# Mutating a minibinder against an archaeal VapC toxin

The target was an archaeal VapC family toxin from a type II toxin-antitoxin system.

Target sequence: MSKRIYIDSNIFISLFLKRDGYKNIEHFFEERVNDLDLQFCTSDWTITEVVKVLVTECKVEPERVARYTEELERERRICGVKFEFVDVSPVKGYDFQEFFYHVQKTVLEYRNGFQDAIHSQIMKNNGIDMILTSDAGFEGIEGIEVLNPLRG

Starting binder: MRRSRRARDIYLLARFFSRFDEELKKIRKENGDITEEQLRELLERFAKEMEKRGLSSRFIFIFLLMFAVN

Here is the predicted structure of the unmutated complex.
């Protein structure tokens, strides 16, 4: 049975900017390029967050950010490893009020950031229980295993 | 090669984020902080522009949601 790993935005951002630890991220993927039991995925929420952070916080030119995301969309590969996009939208018949309710509940229960709570809700809606991230905000959330490439 | 719908949407997002950030900086420079009412008005204006430009409902929703929690 394939293990599905959700890729958080900070992974894409670190690789794009070559931030401290980006080599560890490259190594993480290189060690797993032939692992047929792993299936990497991410979402439109993640890609939008990447765009937002690069443009507004890192002041990267919008056209350069757009070219990066176009390459990700076209190739669907990160460090030589394939990944897929999962659905952000609620399952058919699931409304935004219920989505927001679960997100608010997660924030109150785990005291994580709103954006991280959205990631966890997308993961839950898609049956994904592993996240690749350098962020501590997912630690302790029930049903989520955190893989941090900067800690091994 | 033709740009996919997703790639076009993401290109538009990058431009809208850049413009939105400029508007926020302008408001904060004048007021020190943005009020909930100012933020709502700004988001409503941007949502209308994003709809007019043909940005998908999904990405408009994500954009708005990213500013729902300050």
């Amino acid at each position: 049975m394939s293990k599905r790993i959700y890729i958080d935005s900070n992974i894409f951002i670190s690789l794009f900017l070559k931030r401290d630890g980006y080599k560890n991220i490259e190594h993480f993927f290189e060690e797993r390029v032939n692992d047929l039991d792993l299936q990497f995925c991410t979402s439109d929420w993640t890609i939008t967050e990447v765009v937002k952070v690069l443009v507004t916080e890192c002041k990267v030119e919008p056209e350069r950010v757009a070219r990066y995301t176009e390459e990700l969309e076209r190739e669907r590969r990160i460090c030589g490893v394939k990944f897929e996009f999962v659905d952000v939208s609620p399952v058919k018949g699931y409304d935004f009020q219920e989505f927001f309710y679960h997100v608010q509940k997660t924030v109150l229960e785990y005291r994580n950031g709103f954006q991280d709570a959205i990631h966890s809700q997308i993961m839950k809606n898609n049956g994904i229980d592993m996240i690749l991230t350098s962020d501590a905000g997912f630690e302790g959330i029930e049903g989520i295993e955190v893989l941090n490439p900067l800690r091994g | 090669m033709r740009r996919s719908r997703r790639a076009r949407d993401i290109y538009l997002l990058a431009r809208f984020f850049s413009r939105f950030d400029e508007e926020l900086k302008k408001i904060r420079k004048e007021n020190g902080d943005i009020t909930e009412e100012q933020l709502r008005e700004l988001l409503e204006r941007f949502a209308k522009e994003m709809e007019k430009r043909g940005l998908s409902s999904r990405f408009i929703f994500i954009f708005l949601l990213m500013f729902a929690v300050n």

All structures and binding outcomes here were predicted by a model, and none was measured in an assay.

## F61T

Against the starting design, F61T likely won on binding. The phenylalanine, in binder helix 3, had rested against target F96, whereas the threonine found no steady partner, and binder L65 also lost target F114. The contacts did not explain the gain. Threonine was kept in the new baseline.

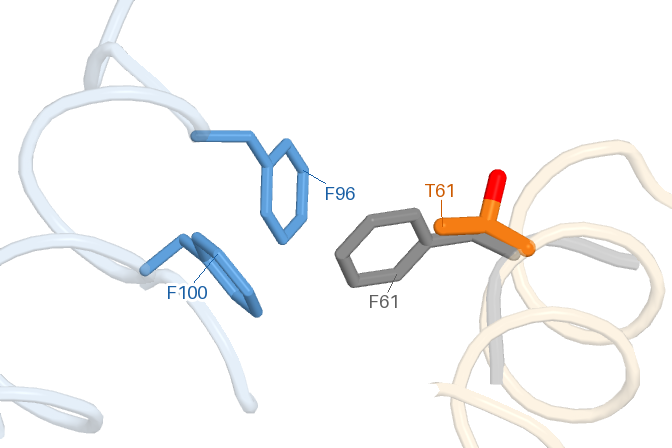
F61T with target F96 and F100, showing the old side chain in gray, the new one in orange and target residues in blue. In every panel, a dashed line is a polar contact in that particular model; only those that persist from model to model count as bonds in the text.

## A7K and L65M

Predicted affinity after A7K and L65M stood above that of the baseline. In helix 1, lysine retained alanine's contact with target E70. In helix 3, leucine had touched only target W45, while methionine also reached F96 and F99. A longer, flexible side chain may have fitted this aromatic cluster better, though neither mutation was tested alone. Both were carried forward.

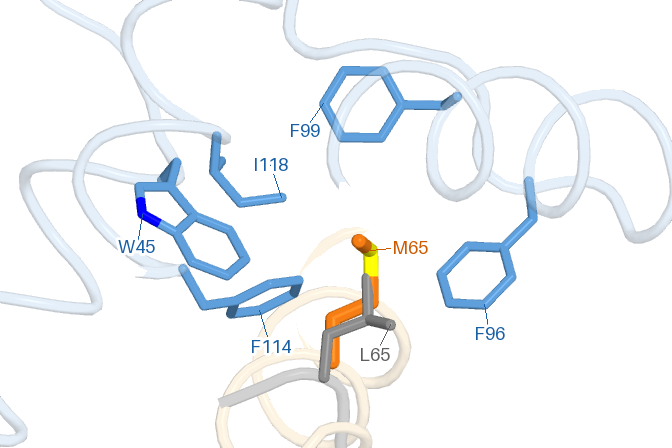
L65M with target W45, F96, F99, F114 and I118.

## I10E, F17W, I62R and M66N

The candidate with I10E, F17W, I62R and M66N probably bound far more loosely than the baseline, and the model could not place it reliably. In helix 1, I10 had lain against target A66, T69, E70 and E73, and F17 against a patch including T48, V51 and K52. In helix 3, I62 and M66 had both covered target W45 and T48. Putting charged or polar groups at these hydrophobic sites and enlarging the ring at 17 offered several ways to disturb the interface. The set was discarded.

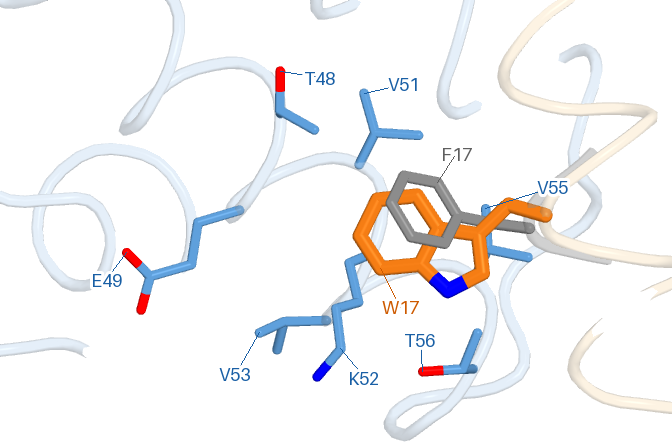
F17W overlaid on the baseline pose, with target T48, V51, K52, V55 and T56 among the residues drawn.

## M66F

With M66F alone, modelled binding dropped sharply. Phenylalanine kept methionine's partners, target W45, T48, E49 and K52, and added Q115, but binder Y11 lost target E70 and binder F67 lost target K52. I suspect the rigid ring fitted poorly where methionine could bend, displacing other parts of the binder. Hydrophobicity was apparently not enough, and M66 stayed.

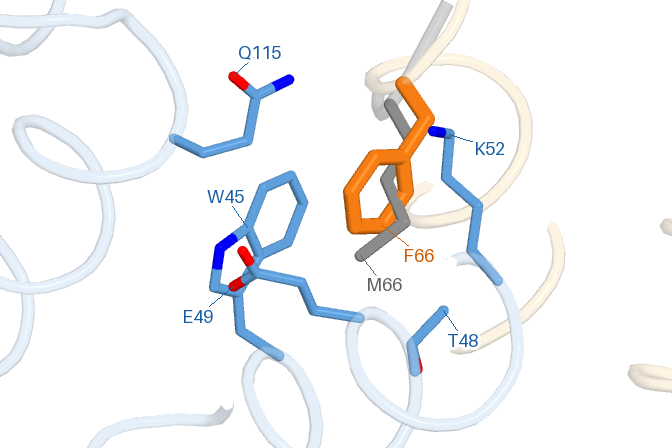
M66F with target W45, T48, E49, K52 and Q115.

## F59Y and M66R

Against the baseline, F59Y with M66R likely lost by a wide margin, and no trustworthy complex emerged. F59, in helix 3, had leaned on target D44, and tyrosine added only a hydroxyl. Arginine at 66 was the more drastic change, bringing a bulky positive group to a site bordered by target W45 and K52. It was the likelier culprit, although the pairing left that unproven. Neither was kept.

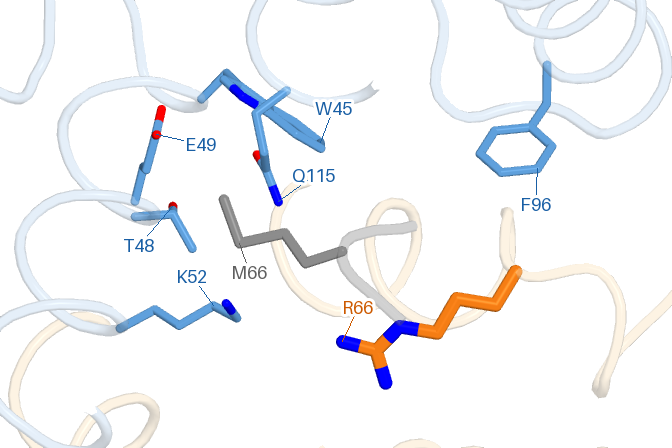
M66R overlaid on the baseline pose, with target W45, T48, E49, K52, F96 and Q115.

## I10F, Q38A, F67E and N70S

After I10F, Q38A, F67E and N70S, computed affinity stood above the baseline's. Phenylalanine at 10 kept isoleucine's partners and extended to target I47. At 67, in helix 3, a ring lying against target K52 gave way to a glutamate that formed a salt bridge with it. Position 38, in helix 2, had no steady target contact before or after, and S70, in the terminal loop, only grazed target K52.

A polar partner for the lysine and fuller packing at 10 were both plausible contributions, but could not be separated. All four mutations entered the baseline.

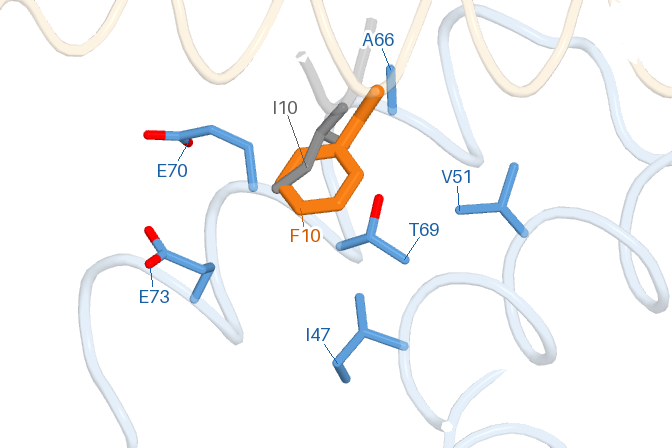
I10F with target I47, V51, A66, T69, E70 and E73.

## S18L

In predicted binding, S18L was probably indistinguishable from the baseline. The serine in helix 1 had just brushed target V55 and T56, and leucine settled against both and against P62. Sensible as that hydrophobic contact looked, it brought no evident benefit, so serine remained.

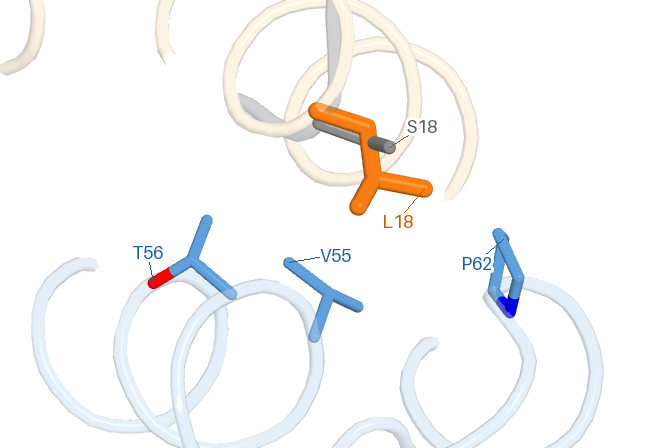
S18L with target V55, T56 and P62.

## R58Q

With R58Q, modelled binding held steady. The arginine in helix 3 had lain against target D44 and formed a salt bridge with it. Glutamine offered a hydrogen bond instead, while binder R6 gained a salt bridge to the same aspartate, which may have compensated. The baseline was unchanged.

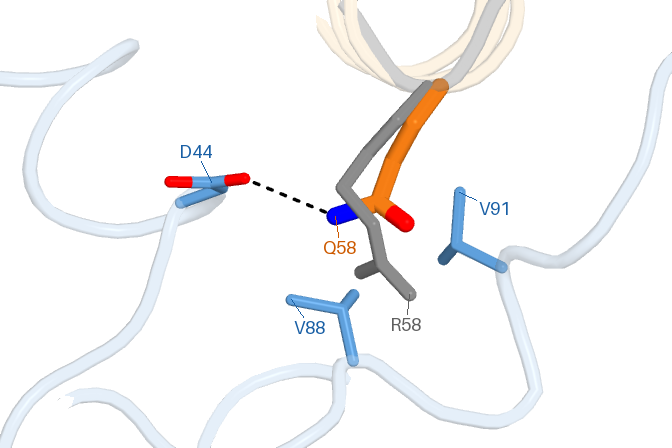
R58Q with target D44, V88 and V91, the old binder overlaid on the new pose.

## S18K, D21E, R58L and F63V

Against the baseline, S18K, D21E, R58L and F63V together likely lost heavily, leaving the binder's position uncertain. Leucine at 58 could offer target D44 neither a salt bridge nor a hydrogen bond, and lysine at 18 brought a charge near target V55. D21, in helix 1, had touched target T56. F63, in helix 3, had no steady target contact, though shrinking it could have affected the binder's own fold. No single cause could be assigned, and none of the mutations was kept.

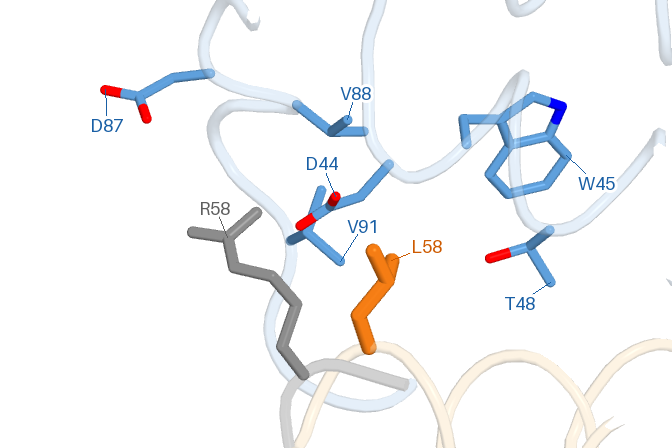
R58L overlaid on the baseline pose, with target D44, W45, T48, D87, V88 and V91.

## F10S, Y11Q, L64I and E67Q

Expected affinity after F10S, Y11Q, L64I and E67Q stood level with the baseline's. Serine at 10 retained only target A66 and E70. In the same helix, Y11 had covered target P62 and E63, whereas glutamine merely skimmed E63 and A66. Q67 hydrogen-bonded to target K52, and position 64, in helix 3, remained without a steady partner.

A new salt bridge from binder R15 to target E63 may have offset the lost packing. Either way, the ring at 10 was dispensable in this combination. The baseline was retained.

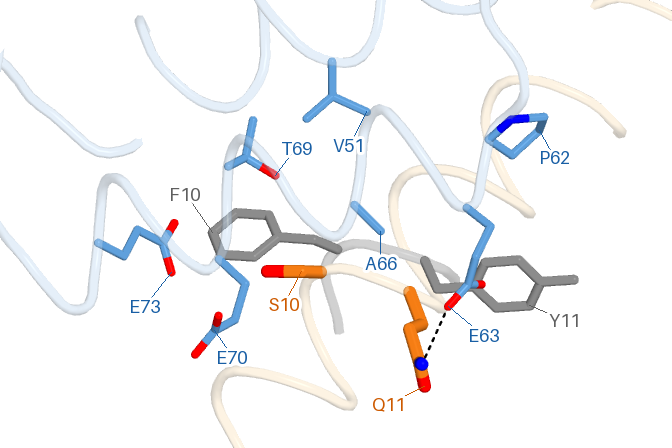
F10S and Y11Q with target V51, P62, E63, A66, T69, E70 and E73.

## A14E and E67Q

The candidate with A14E and E67Q was probably a far looser binder than the baseline, and had no dependable predicted arrangement. A14, in helix 1, had sat against target P62, a largely nonpolar spot that seemed to offer little room for a carboxylate. E67Q removed the charge opposite target K52, but had been tolerated in the previous candidate, so I suspected A14E. The pair was dropped.

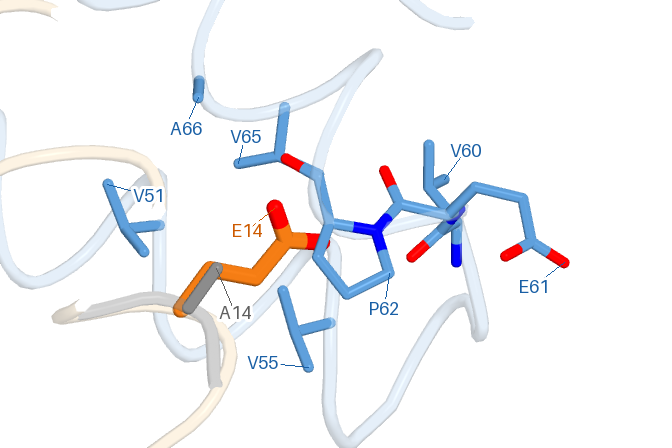
A14E overlaid on the baseline pose, with target V51, V55, P62, V65 and A66 among the residues drawn.

## F17Q and E67Y

With F17Q and E67Y, modelled binding fell steeply, and the binder could not be docked with confidence. F17 had covered target T48, V51 and K52, a surface that a polar glutamine would probably shield poorly. Tyrosine at 67 gave up the salt bridge to target K52. Since earlier baselines had bound in the model with an aromatic residue at 67, losing F17 seemed the stronger explanation, though it was not isolated. Neither mutation was adopted.

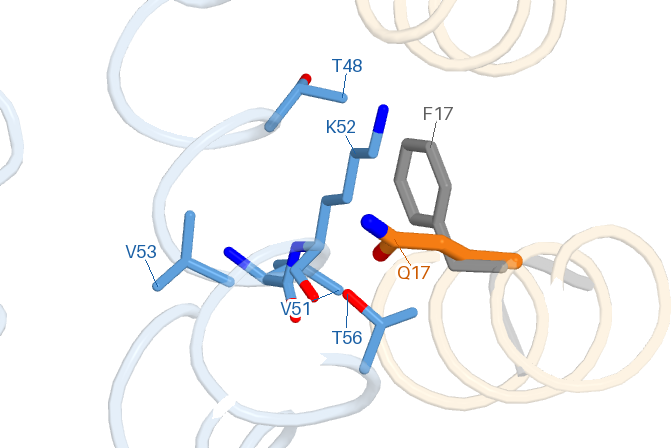
F17Q overlaid on the baseline pose, with target T48, V51, K52, V53 and T56.

## K7H, D21E, L43V and L64V

Against the baseline, K7H, D21E, L43V and L64V likely tied on binding. K7 had touched target E70 but sat near the like charge of target R67. Histidine instead hydrogen-bonded to target E63 and lay against A66 and R67. E21 kept the contact with target T56, and positions 43, in helix 2, and 64 had no steady target partners. The tie made D21E an unlikely sole cause of the earlier loss that included it. The baseline stood.

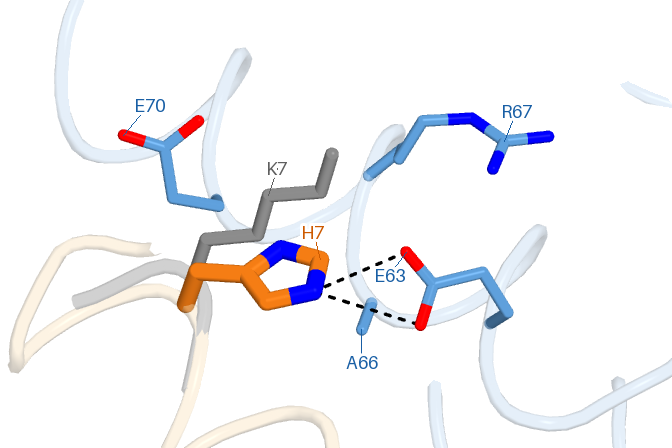
K7H with target E63, A66, R67 and E70.

## E67Q

Computed affinity after E67Q alone stood level with the baseline's. A hydrogen bond to target K52 replaced the salt bridge, and binder D21 gained a salt bridge to target K59. A neutral polar group apparently served as well as a charge here, which pointed more firmly to A14E as the damaging half of that earlier pair. Glutamate stayed.

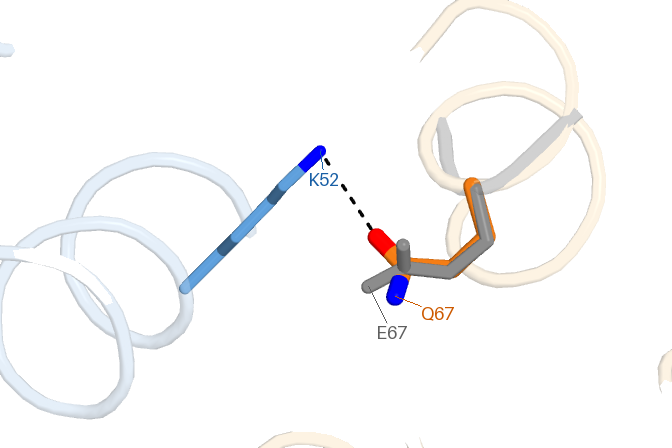
E67Q with target K52, the old binder overlaid on the new pose.

## F59L

F59L was probably indistinguishable from the baseline in binding. Leucine gave up the ring's contact with target D44 and only lightly touched T48, while binder L13 picked up target V51. An aromatic ring against an aspartate may have contributed little to begin with. The mutation was not carried forward.

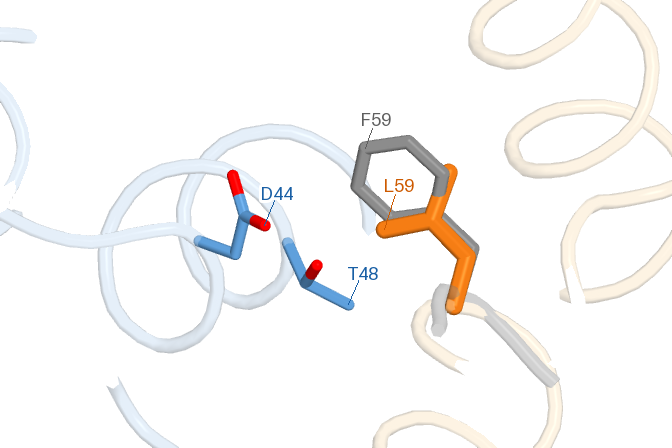
F59L with target D44 and T48.

## R15Q and L64I

With R15Q and L64I, modelled binding held steady. R15, in helix 1, had rested against target P62, which glutamine only grazed, and binder Y11 shifted from target P62 toward A66 and R67. Position 64 again had no steady target contact. This edge of the interface seemed able to rearrange at little cost, and the baseline remained.

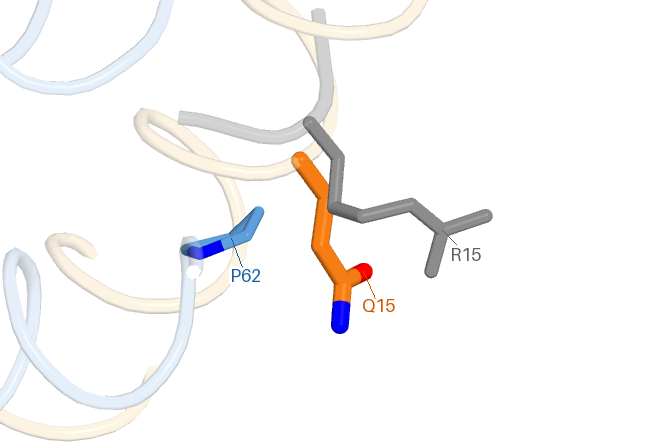
R15Q with target P62.

## The final design

The best design carried A7K, I10F, Q38A, F61T, L65M, F67E and N70S. It was predicted to bind far better than the start, with a confidently modelled interface.

Final binder: MRRSRRKRDFYLLARFFSRFDEELKKIRKENGDITEEALRELLERFAKEMEKRGLSSRFITIFLMMEAVS

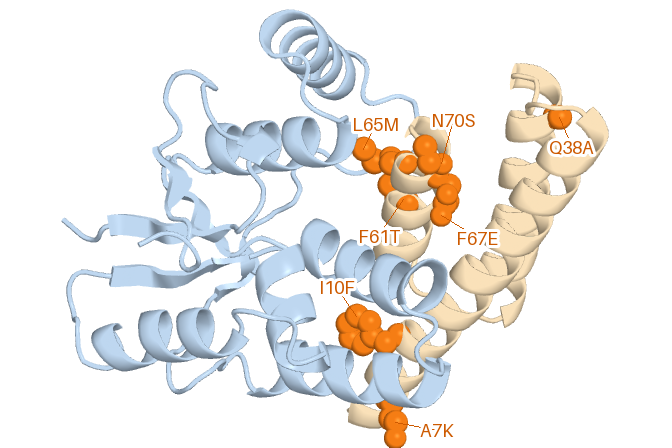
The whole final complex, with the target in pale blue, the binder in pale orange and side chains that differ from the start as orange spheres.

## What this target wants from a binder

The predictions favored a hydrophobic center shared between binder helices 1 and 3. In helix 3, that meant I62 and a flexible M66 over target W45 and T48, with M65 reaching the aromatic cluster of F96, F99 and F100. Threonine was preferred to phenylalanine at 61. In helix 1, it meant a small A14 against target P62 and F17 over T48, V51 and K52. The clearest evidence was at 66 and 61, while I62, M65 and F17 were only changed alongside other residues.

Around that center, the model favored polar partners for target charges: arginine or glutamine at 58 for D44, and glutamate or glutamine at 67 for K52. Binder positions 7, 10, 11, 15, 18, 59 and 64 each accepted some substitution without predicted gain or loss. The changes to avoid were a rigid ring at 66 and, less certainly, a charge at 14 or 62 and polar residues at 17 or 66. Extra contacts alone did not ensure better predicted binding.